# Designing a minibinder for an Ideonella MerR family regulator

The target is a MerR family DNA-binding transcriptional regulator from Ideonella.

Target sequence: MIHPDSAQLATETPAEGVAAREPADPLFGITELCREFGITLRAIRFYEDKGLLQPRRINGSRVYSQRDRARLMLILRSKSLGASLAQIRHYLDLYDAPELNEVSSLRAAEDELQQTLTDLERQQADIGATLAELRHIQQQVQQRLGAST

Starting binder sequence: PPPPSDEELVFVIFGAIFMAKIVLAALNGERADDDDPDAGPPGVTPETLAEFAADQREFWELRKAR

Backbone model:
């Protein structure tokens, strides 16, 4: 008397070729990453000192995972955009947050998006006001130049 | 194409917010930290924003694969 209902469901295990077989996650050394991204040892240690990177230590040597490599890549790209280290730190911390896959996280994202839109709309208005002021000043100068010089 | 999950949407939203805040800082004349040994001139262009978006997608894929 054996009813293999559980055995039937166990046949859903992926046999082969269902998804790209993940090899052991690659690990990177500090010199290897510096060479890959064209940065100095001083730079990568500086990011560690600032809390932007937290590689593991194995036998006293820094070991970087694929996630650590991707984090470094985002740091360098963000710096090329002119982001401050504080901005980069904040952004990377959001990426590492374990609660990103919850509805409460979507609410938090919407709230921050709304605040960002408000700030951009204010900046747009400030630029508009500045342009109007400069145009007014330009008209005054042009009138003076036409009357005197 | 399937609709993005809530988690993917959050990733996209925060990436967009981050890029917008960098643009805001550039408009305000703010500079990167002077003590950064690799600090260079800021370069907000369509090309550098596209490169950032591509890097963000790679990072998202590494997170999703977990």
């Amino acid at each position: 008397m054996i009813h293999p209902d559980s055995a039937q469901l166990a046949t859903e295990t992926p046999a082969e070729g269902v998804a790209a077989r993940e090899p052991a996650d690659p690990l990177f050394g500090i010199t290897e990453l510096c060479r890959e991204f064209g940065i100095t040892l001083r730079a990568i240690r500086f990011y560690e000192d600032k809390g932007l990177l937290q590689p593991r230590r194995i036998n006293g040597s820094r070991v970087y995972s694929q996630r650590d490599r991707a984090r470094l890549m985002l740091i360098l790209r963000s710096k090329s955009l002119g982001a401050s280290l504080a901005q980069i730190r904040h952004y990377l911390d959001l990426y590492d947050a374990p609660e990103l896959n919850e509805v409460s996280s979507l609410r938090a994202a919407e709230d921050e998006l709304q605040q960002t839109l408000t700030d951009l709309e204010r900046q747009q208005a400030d630029i508009g006001a500045t342009l109007a002021e400069l145009r007014h000043i330009q008209q005054q100068v042009q009138q003076r130049l036409g009357a005197s010089t | 194409p399937p609709p993005p999950s809530d988690e993917e949407l959050v990733f996209v939203i925060f990436g967009a917010i981050f890029m917008a805040k960098i643009v805001l800082a550039a408009l305000n004349g703010e500079r990167a930290d002077d003590d950064d040994p690799d600090a260079g001139p800021p370069g907000v262009t369509p090309e550098t924003l596209a490169e950032f978006a591509a890097d963000q997608r790679e990072f998202w894929e590494l997170r999703k694969a977990r």

Every shift in binding described here is a computational model's judgment of a predicted structure, so neither structures nor outcomes are measured.

1. What is K21R, in the binder's first helix, likely to do to binding? Likely nothing, by prediction. Lys21 forms a salt bridge with target Glu112, while the longer arginine pairs with target Asp119 and hydrogen-bonds to target Thr116. One charge pair replaces another in an apparently even trade, and the starting design remains the parent sequence, the base for further changes.

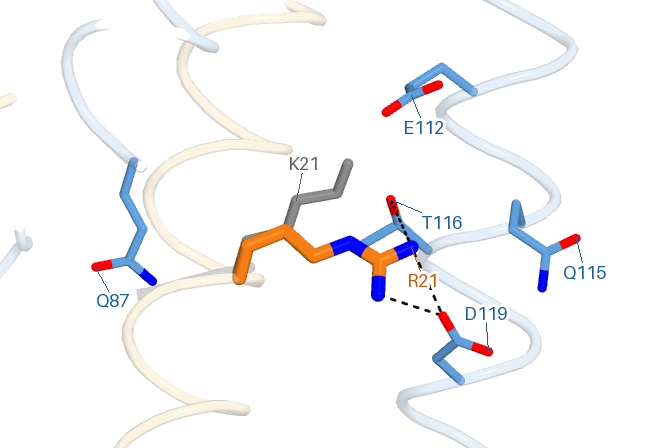
K21R near target Glu112, Thr116 and Asp119, with the old side chain gray, the new one orange and target residues blue. The close-ups each come from a single predicted structure, whose polar contacts are dashed; only those that persist from model to model count as bonds in the text.

2. How would you rate E7L: helps, hurts, or neutral? Neutral, the model says. Glu7, early in the first helix, rests against Leu100 and Asn101 in a target loop. Leucine keeps only the contact with target Leu100, so a greasier side chain seems to find nothing extra here. The parent sequence stays.

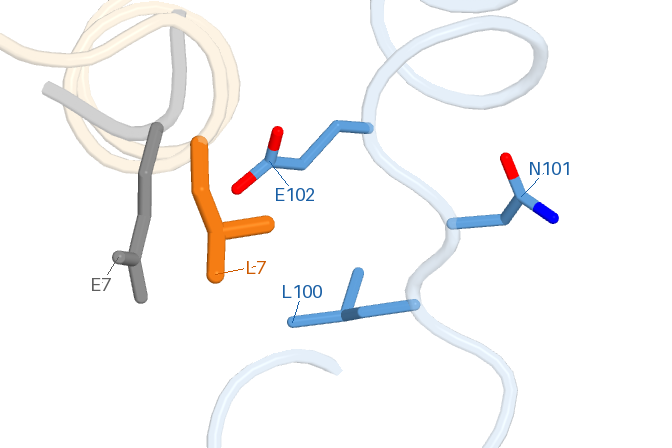
E7L beside target Leu100, Asn101 and Glu102.

3. Is binding gained or reduced with F14A? Neither; it is predicted to be about unchanged. Phe14 reaches from the first helix to target Leu94 and Ala109, whereas alanine meets target Tyr91. A large ring at an interface can look essential, yet this one appears dispensable. The candidate is not adopted.

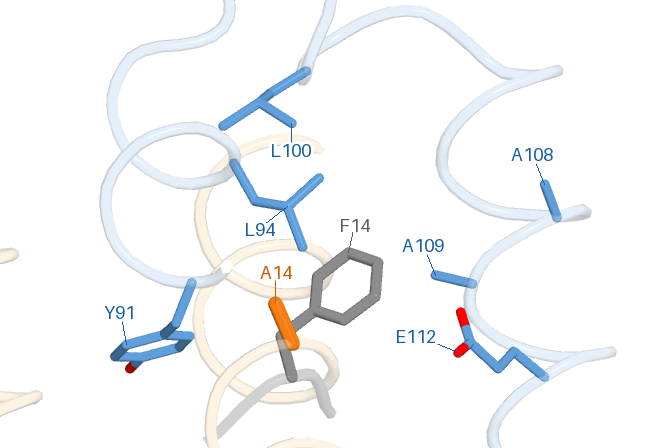
F14A among target Tyr91, Leu94 and Ala109.

4. What are D6Q, F14A and F52L together likely to do? Likely enhance binding, by prediction. Asp6 only grazes target Leu106, but Gln6 lies against it and hydrogen-bonds to the target backbone at Leu100, Asn101 and Glu102. Ala14 touches target Leu94. In the second helix, Leu52 keeps the phenylalanine's contacts with target Arg77 and Leu81 but gives up target Tyr91, which binder Gln56 now meets. Glutamine's reach and hydrogen-bond donor offer a plausible explanation, though no change can take sole credit. This candidate becomes the parent sequence.

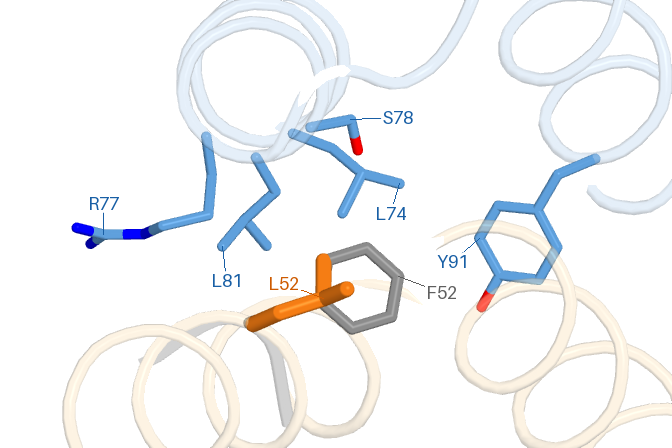
F52L with target Arg77, Leu81 and Tyr91.

5. Do F11G, D35P and E51Q help, hurt, or come out neutral? They compute as neutral. Gly11 loses the ring's contact with target Leu94. In the binder's long loop, Pro35 gives up a salt bridge to target Lys50, while neighboring Asp36 trades its bridge to target Lys79 for a hydrogen bond to target Tyr47. Gln51 holds target Arg77 by a hydrogen bond in place of a charge pair. New contacts may offset the losses, and the parent sequence stands.

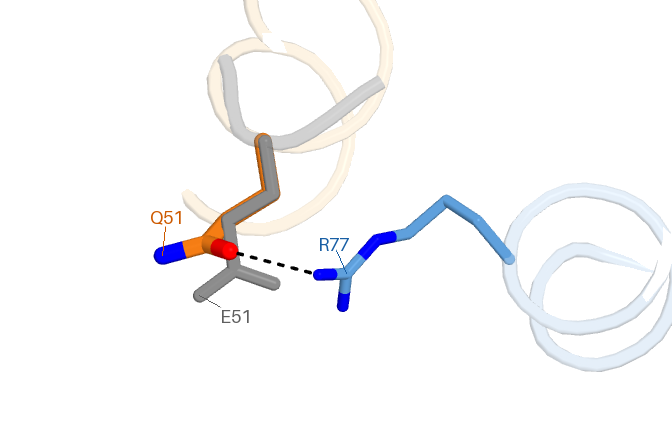
E51Q next to target Arg77.

6. Is binding gained or reduced with Q6E, F11H and P37D? Greatly reduced, in the prediction. In the parent sequence, Gln6 bonds to the target's loop backbone, Phe11 meets target Leu94, and Pro37 meets target Phe46. The model cannot place this candidate reliably, so its contacts are unknown. Glutamate cannot donate hydrogen bonds as glutamine does, which may matter, but any of the changes could be responsible. None is kept.

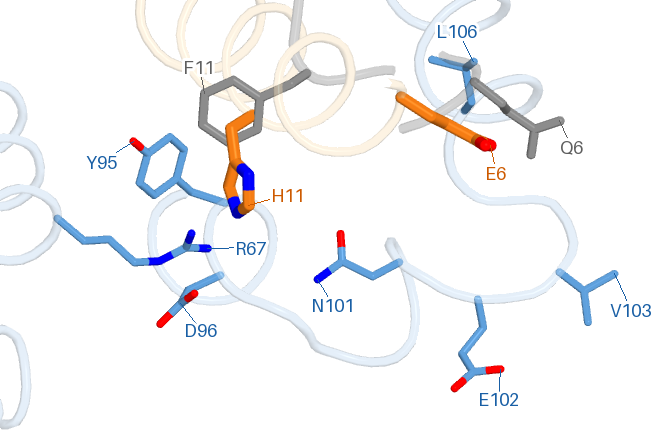
Q6E and F11H with target Tyr95, Asn101, Glu102 and Leu106.

7. What should we expect A32F, P42T and R66Q to do to binding? Likely nothing, as modelled. In the long loop, Phe32 settles against target Ser84, where alanine only skims the nearby surface. Thr42, like proline, hardly engages target Ser80 and Leu81. At the binder's end, Gln66 touches target Arg67 just as arginine does. These positions seem tolerant, and the parent sequence is retained.

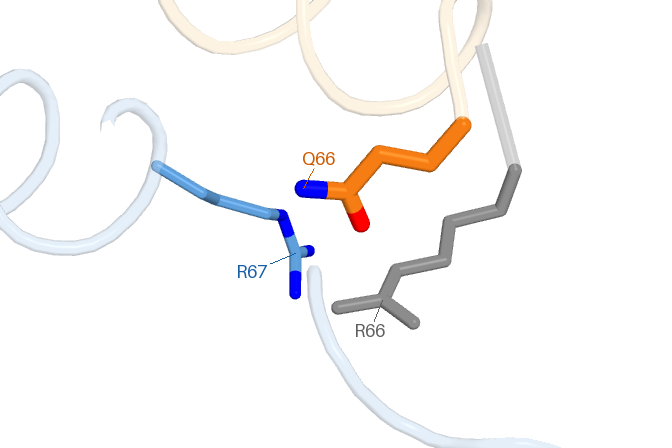
R66Q beside target Arg67.

8. How does V10A rate: helpful, harmful, or neutral? Neutral, by computation. Val10 leans from the first helix onto target Leu106, which the shorter alanine scarcely reaches. Elsewhere, binder Gln56 gains a hydrogen bond to target Tyr91, perhaps making up for the thinner packing. Valine stays.

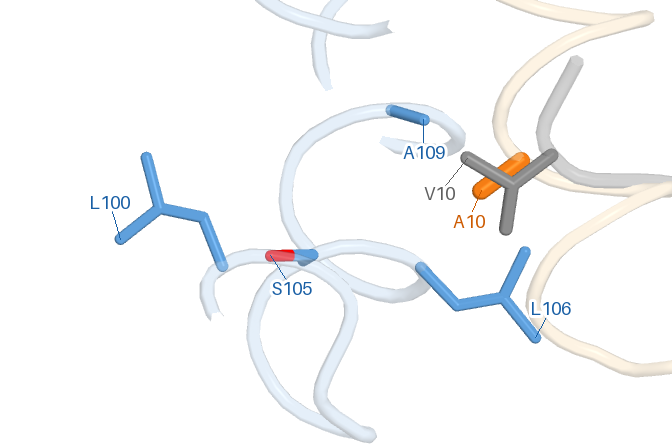
V10A near target Ser105, Leu106 and Ala109.

9. Is binding gained or reduced with G43N? Gained, the model predicts. Glycine and asparagine at this loop position make the same main-chain hydrogen bond to the backbone of target Ser80, so the local contacts do not explain the result. Farther away, binder Gln56 gains a hydrogen bond to target Tyr91, and binder Phe11 leaves target Leu94. Replacing a flexible glycine might steady the loop. Asn43 joins the parent sequence.

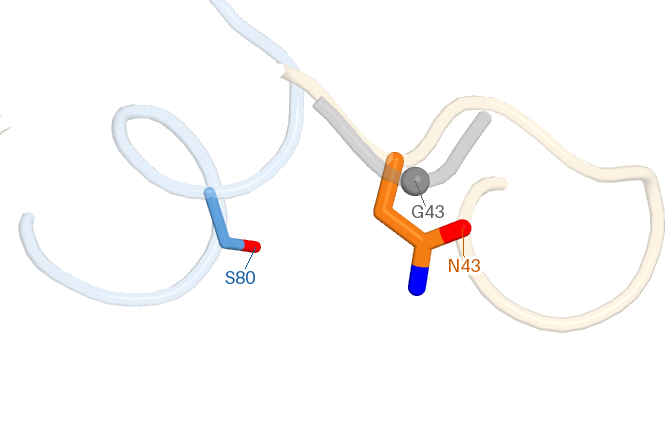
G43N next to target Ser80.

10. What are L49D, E58L and E61Y, all in the second helix, likely to do? Likely diminish binding, and the predicted loss is large. In the parent sequence, Leu49 covers target Leu81, Glu58 just brushes target Met73, and Glu61 has no consistent partner. No dependable bound arrangement emerges for the candidate. Putting aspartate's charge against a target leucine is a reasonable suspect, though it is not tested alone. The changes are dropped.

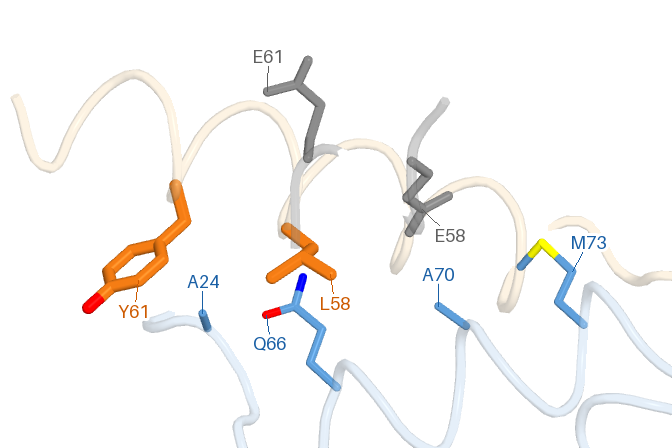
E58L and E61Y laid onto the parent sequence's pose, with target Gln66, Ala70 and Met73.

11. Would you say F59L helps, hurts, or is neutral? It helps predicted binding. Phe59, in the second helix, sits among target Ala70, Arg71, Leu74, Leu92 and Tyr95. Leucine keeps all of these but Leu92, while binder Leu52 now reaches target Leu74 and binder Glu58 reaches target Ala70. A smaller hydrophobic side chain may let the helix seat more closely. Leu59 is carried forward.

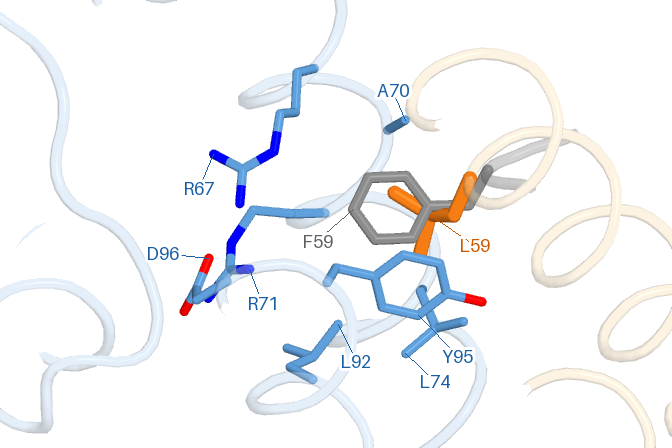
F59L among target Ala70, Arg71, Leu74, Leu92 and Tyr95.

12. Is binding gained or reduced with F18I? Reduced, according to the model. From the first helix, Phe18 spans target Ser78, Ala83, Gln87, Ile88 and Tyr91. Of those, isoleucine reaches only Gln87 and Ile88. It is still hydrophobic, but its short, branched shape probably leaves empty some of the space that the flat ring fills. The parent sequence keeps Phe18.

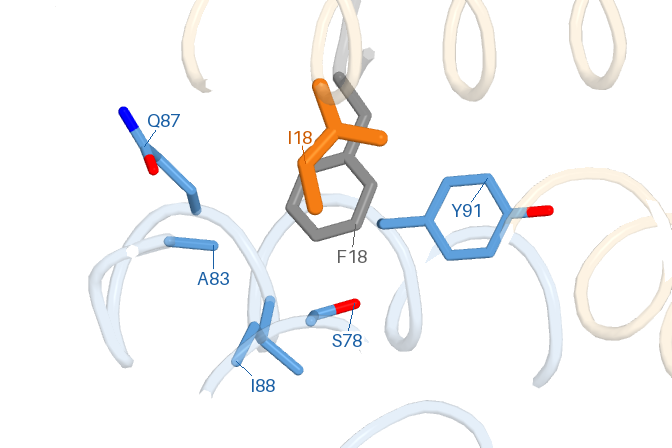
F18I with target Ser78, Ala83, Gln87, Ile88 and Tyr91.

13. What is E7V likely to do to binding? Likely nothing, as computed. Glu7 touches target Leu100, and valine shifts to target Glu102. Binder Gln6 loses its bonds to the backbone of target Leu100 and Asn101, while binder Val10 picks up target Leu94. As with leucine, a hydrophobic residue at position 7 rearranges contacts without evident benefit, so glutamate remains.

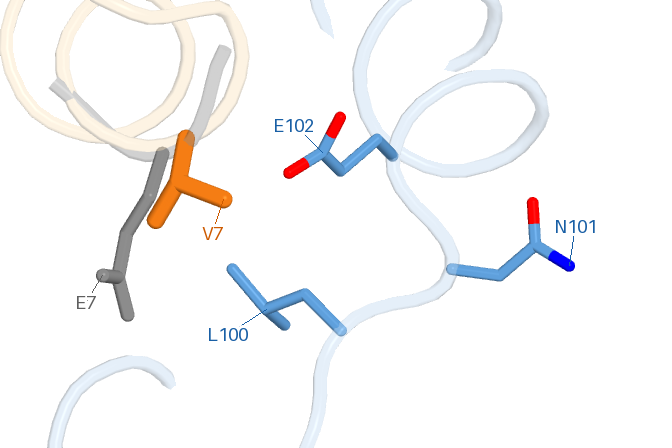
E7V beside target Leu100, Asn101 and Glu102.

14. Does W60F help, hurt, or leave things level? The prediction is neutral. Tryptophan and phenylalanine at this second-helix position both make only glancing contact with target Tyr95. The size of the ring seems unimportant at the margin of the interface, and the parent sequence is unchanged.

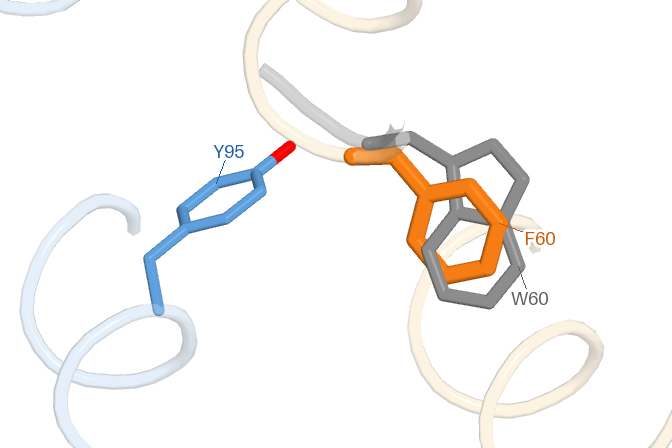
W60F near target Tyr95.

15. With G15V, is binding gained or reduced? Reduced, by prediction. Gly15, in the first helix, hardly meets target Tyr91, whereas valine presses against it. Binder Phe11 meanwhile loses target Leu94 and Leu100, although the second helix adds contacts. The extra bulk may act as a wedge, a reminder that a new contact can cost existing ones. Glycine stays.

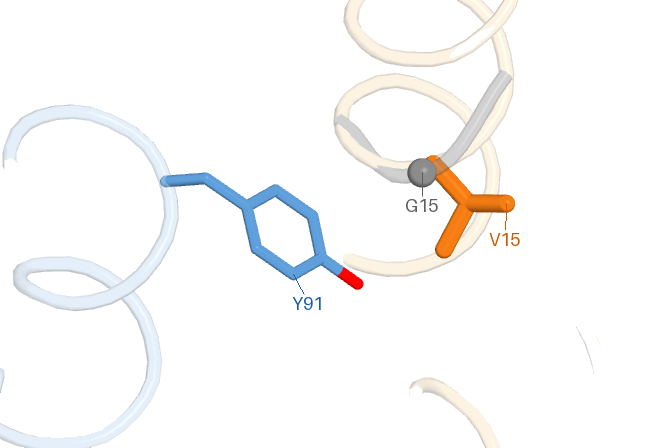
G15V next to target Tyr91.

16. What are P42S, N43G and L59F likely to do together? Likely diminish binding, and sharply so in the model. Ser42 loses proline's contact with target Gly82, and Gly43 lacks the main-chain bond to target Ser80. Phe59 adds target Arg67 and Leu92, but binder Leu52 parts from target Leu74. Two favorable changes are undone at once, which probably accounts for much of the loss. Since Gly43 makes that main-chain bond in earlier designs with Pro42, serine may loosen the loop further. The candidate is set aside.

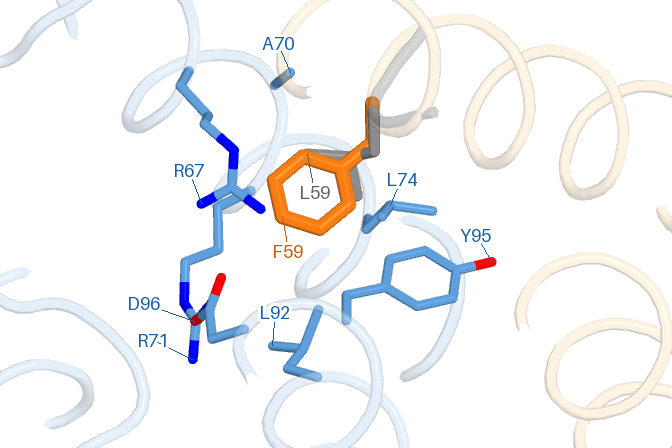
L59F among target Arg67, Ala70, Leu74, Leu92 and Tyr95.

17. How would you rate L52E: helps, hurts, or neutral? It hurts predicted binding badly. Leu52 nestles among target Leu74, Arg77 and Leu81. Glutamate keeps target Leu81 and hydrogen-bonds to target Ser78, but loses the others and forms no salt bridge with the arginine. That hydrogen bond probably cannot repay the cost of pulling a charge out of water into a hydrophobic patch. Leu52 is retained.

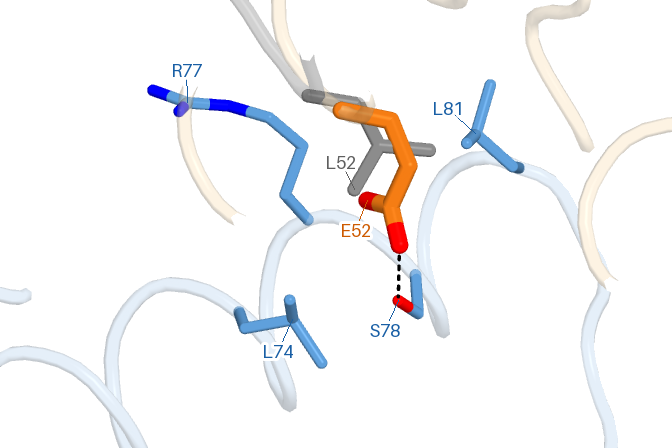
L52E with target Leu74, Arg77, Ser78 and Leu81.

18. Is binding gained or reduced with Q6H? Gained, as modelled. Gln6 bonds to the backbone of target Leu100, Asn101 and Glu102. Histidine keeps only the bond to target Asn101, but it still lies against that residue and target Leu106, and adds target Val103. Binder Glu7 now hydrogen-bonds to target Leu100 and Asn101. The ring seems to combine broader packing with polar contact while its neighbor shares the hold on the loop. His6 is kept.

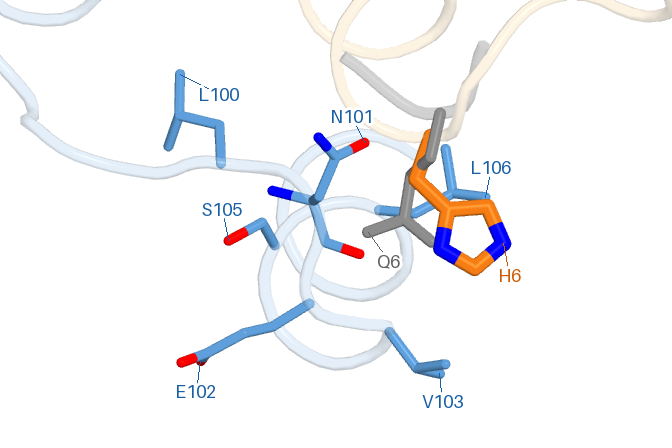
Q6H beside target Leu100, Asn101, Val103 and Leu106.

The best design overall is candidate 18, which differs from the start by D6H, F14A, G43N, F52L and F59L and is predicted to bind far better.

Final binder sequence: PPPPSHEELVFVIAGAIFMAKIVLAALNGERADDDDPDAGPPNVTPETLAELAADQRELWELRKAR

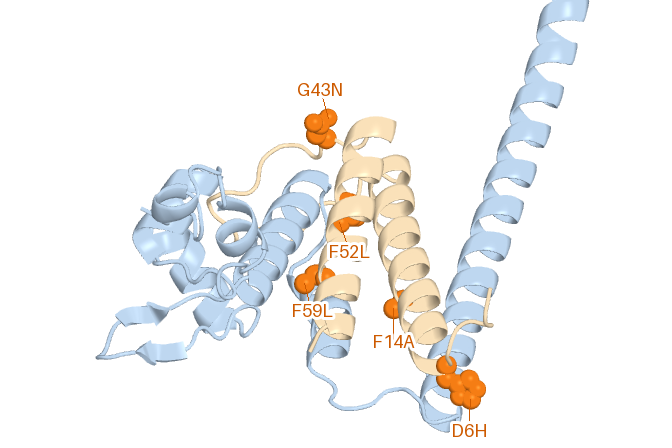
The whole final complex, with the target pale blue, the binder pale orange and the side chains that differ from the start as orange spheres.

So what does this target want from a binder? Along the first helix, the predictions favor a hydrogen-bond donor at position 6, with histidine the best of those tried, to engage the target loop around Asn101. They favor phenylalanine over isoleucine at 18, against target Ile88 and Tyr91, and glycine over valine at 15, while alanine is enough at 14. In the connecting loop they prefer Asn43, its backbone bonded to target Ser80. Along the second helix they favor leucine at 52 and 59, covering the surface formed by target Leu74, Leu81 and Tyr95. Binder positions 7, 10, 21 and 60 tolerate the changes tried without gaining from them.

The predictions argue against a negative charge at 52, added bulk at 15 and loss of the ring at 18. With less certainty, because those changes come in groups, they also discourage acidic residues at 6 and 49 and a more flexible loop at 42 and 43.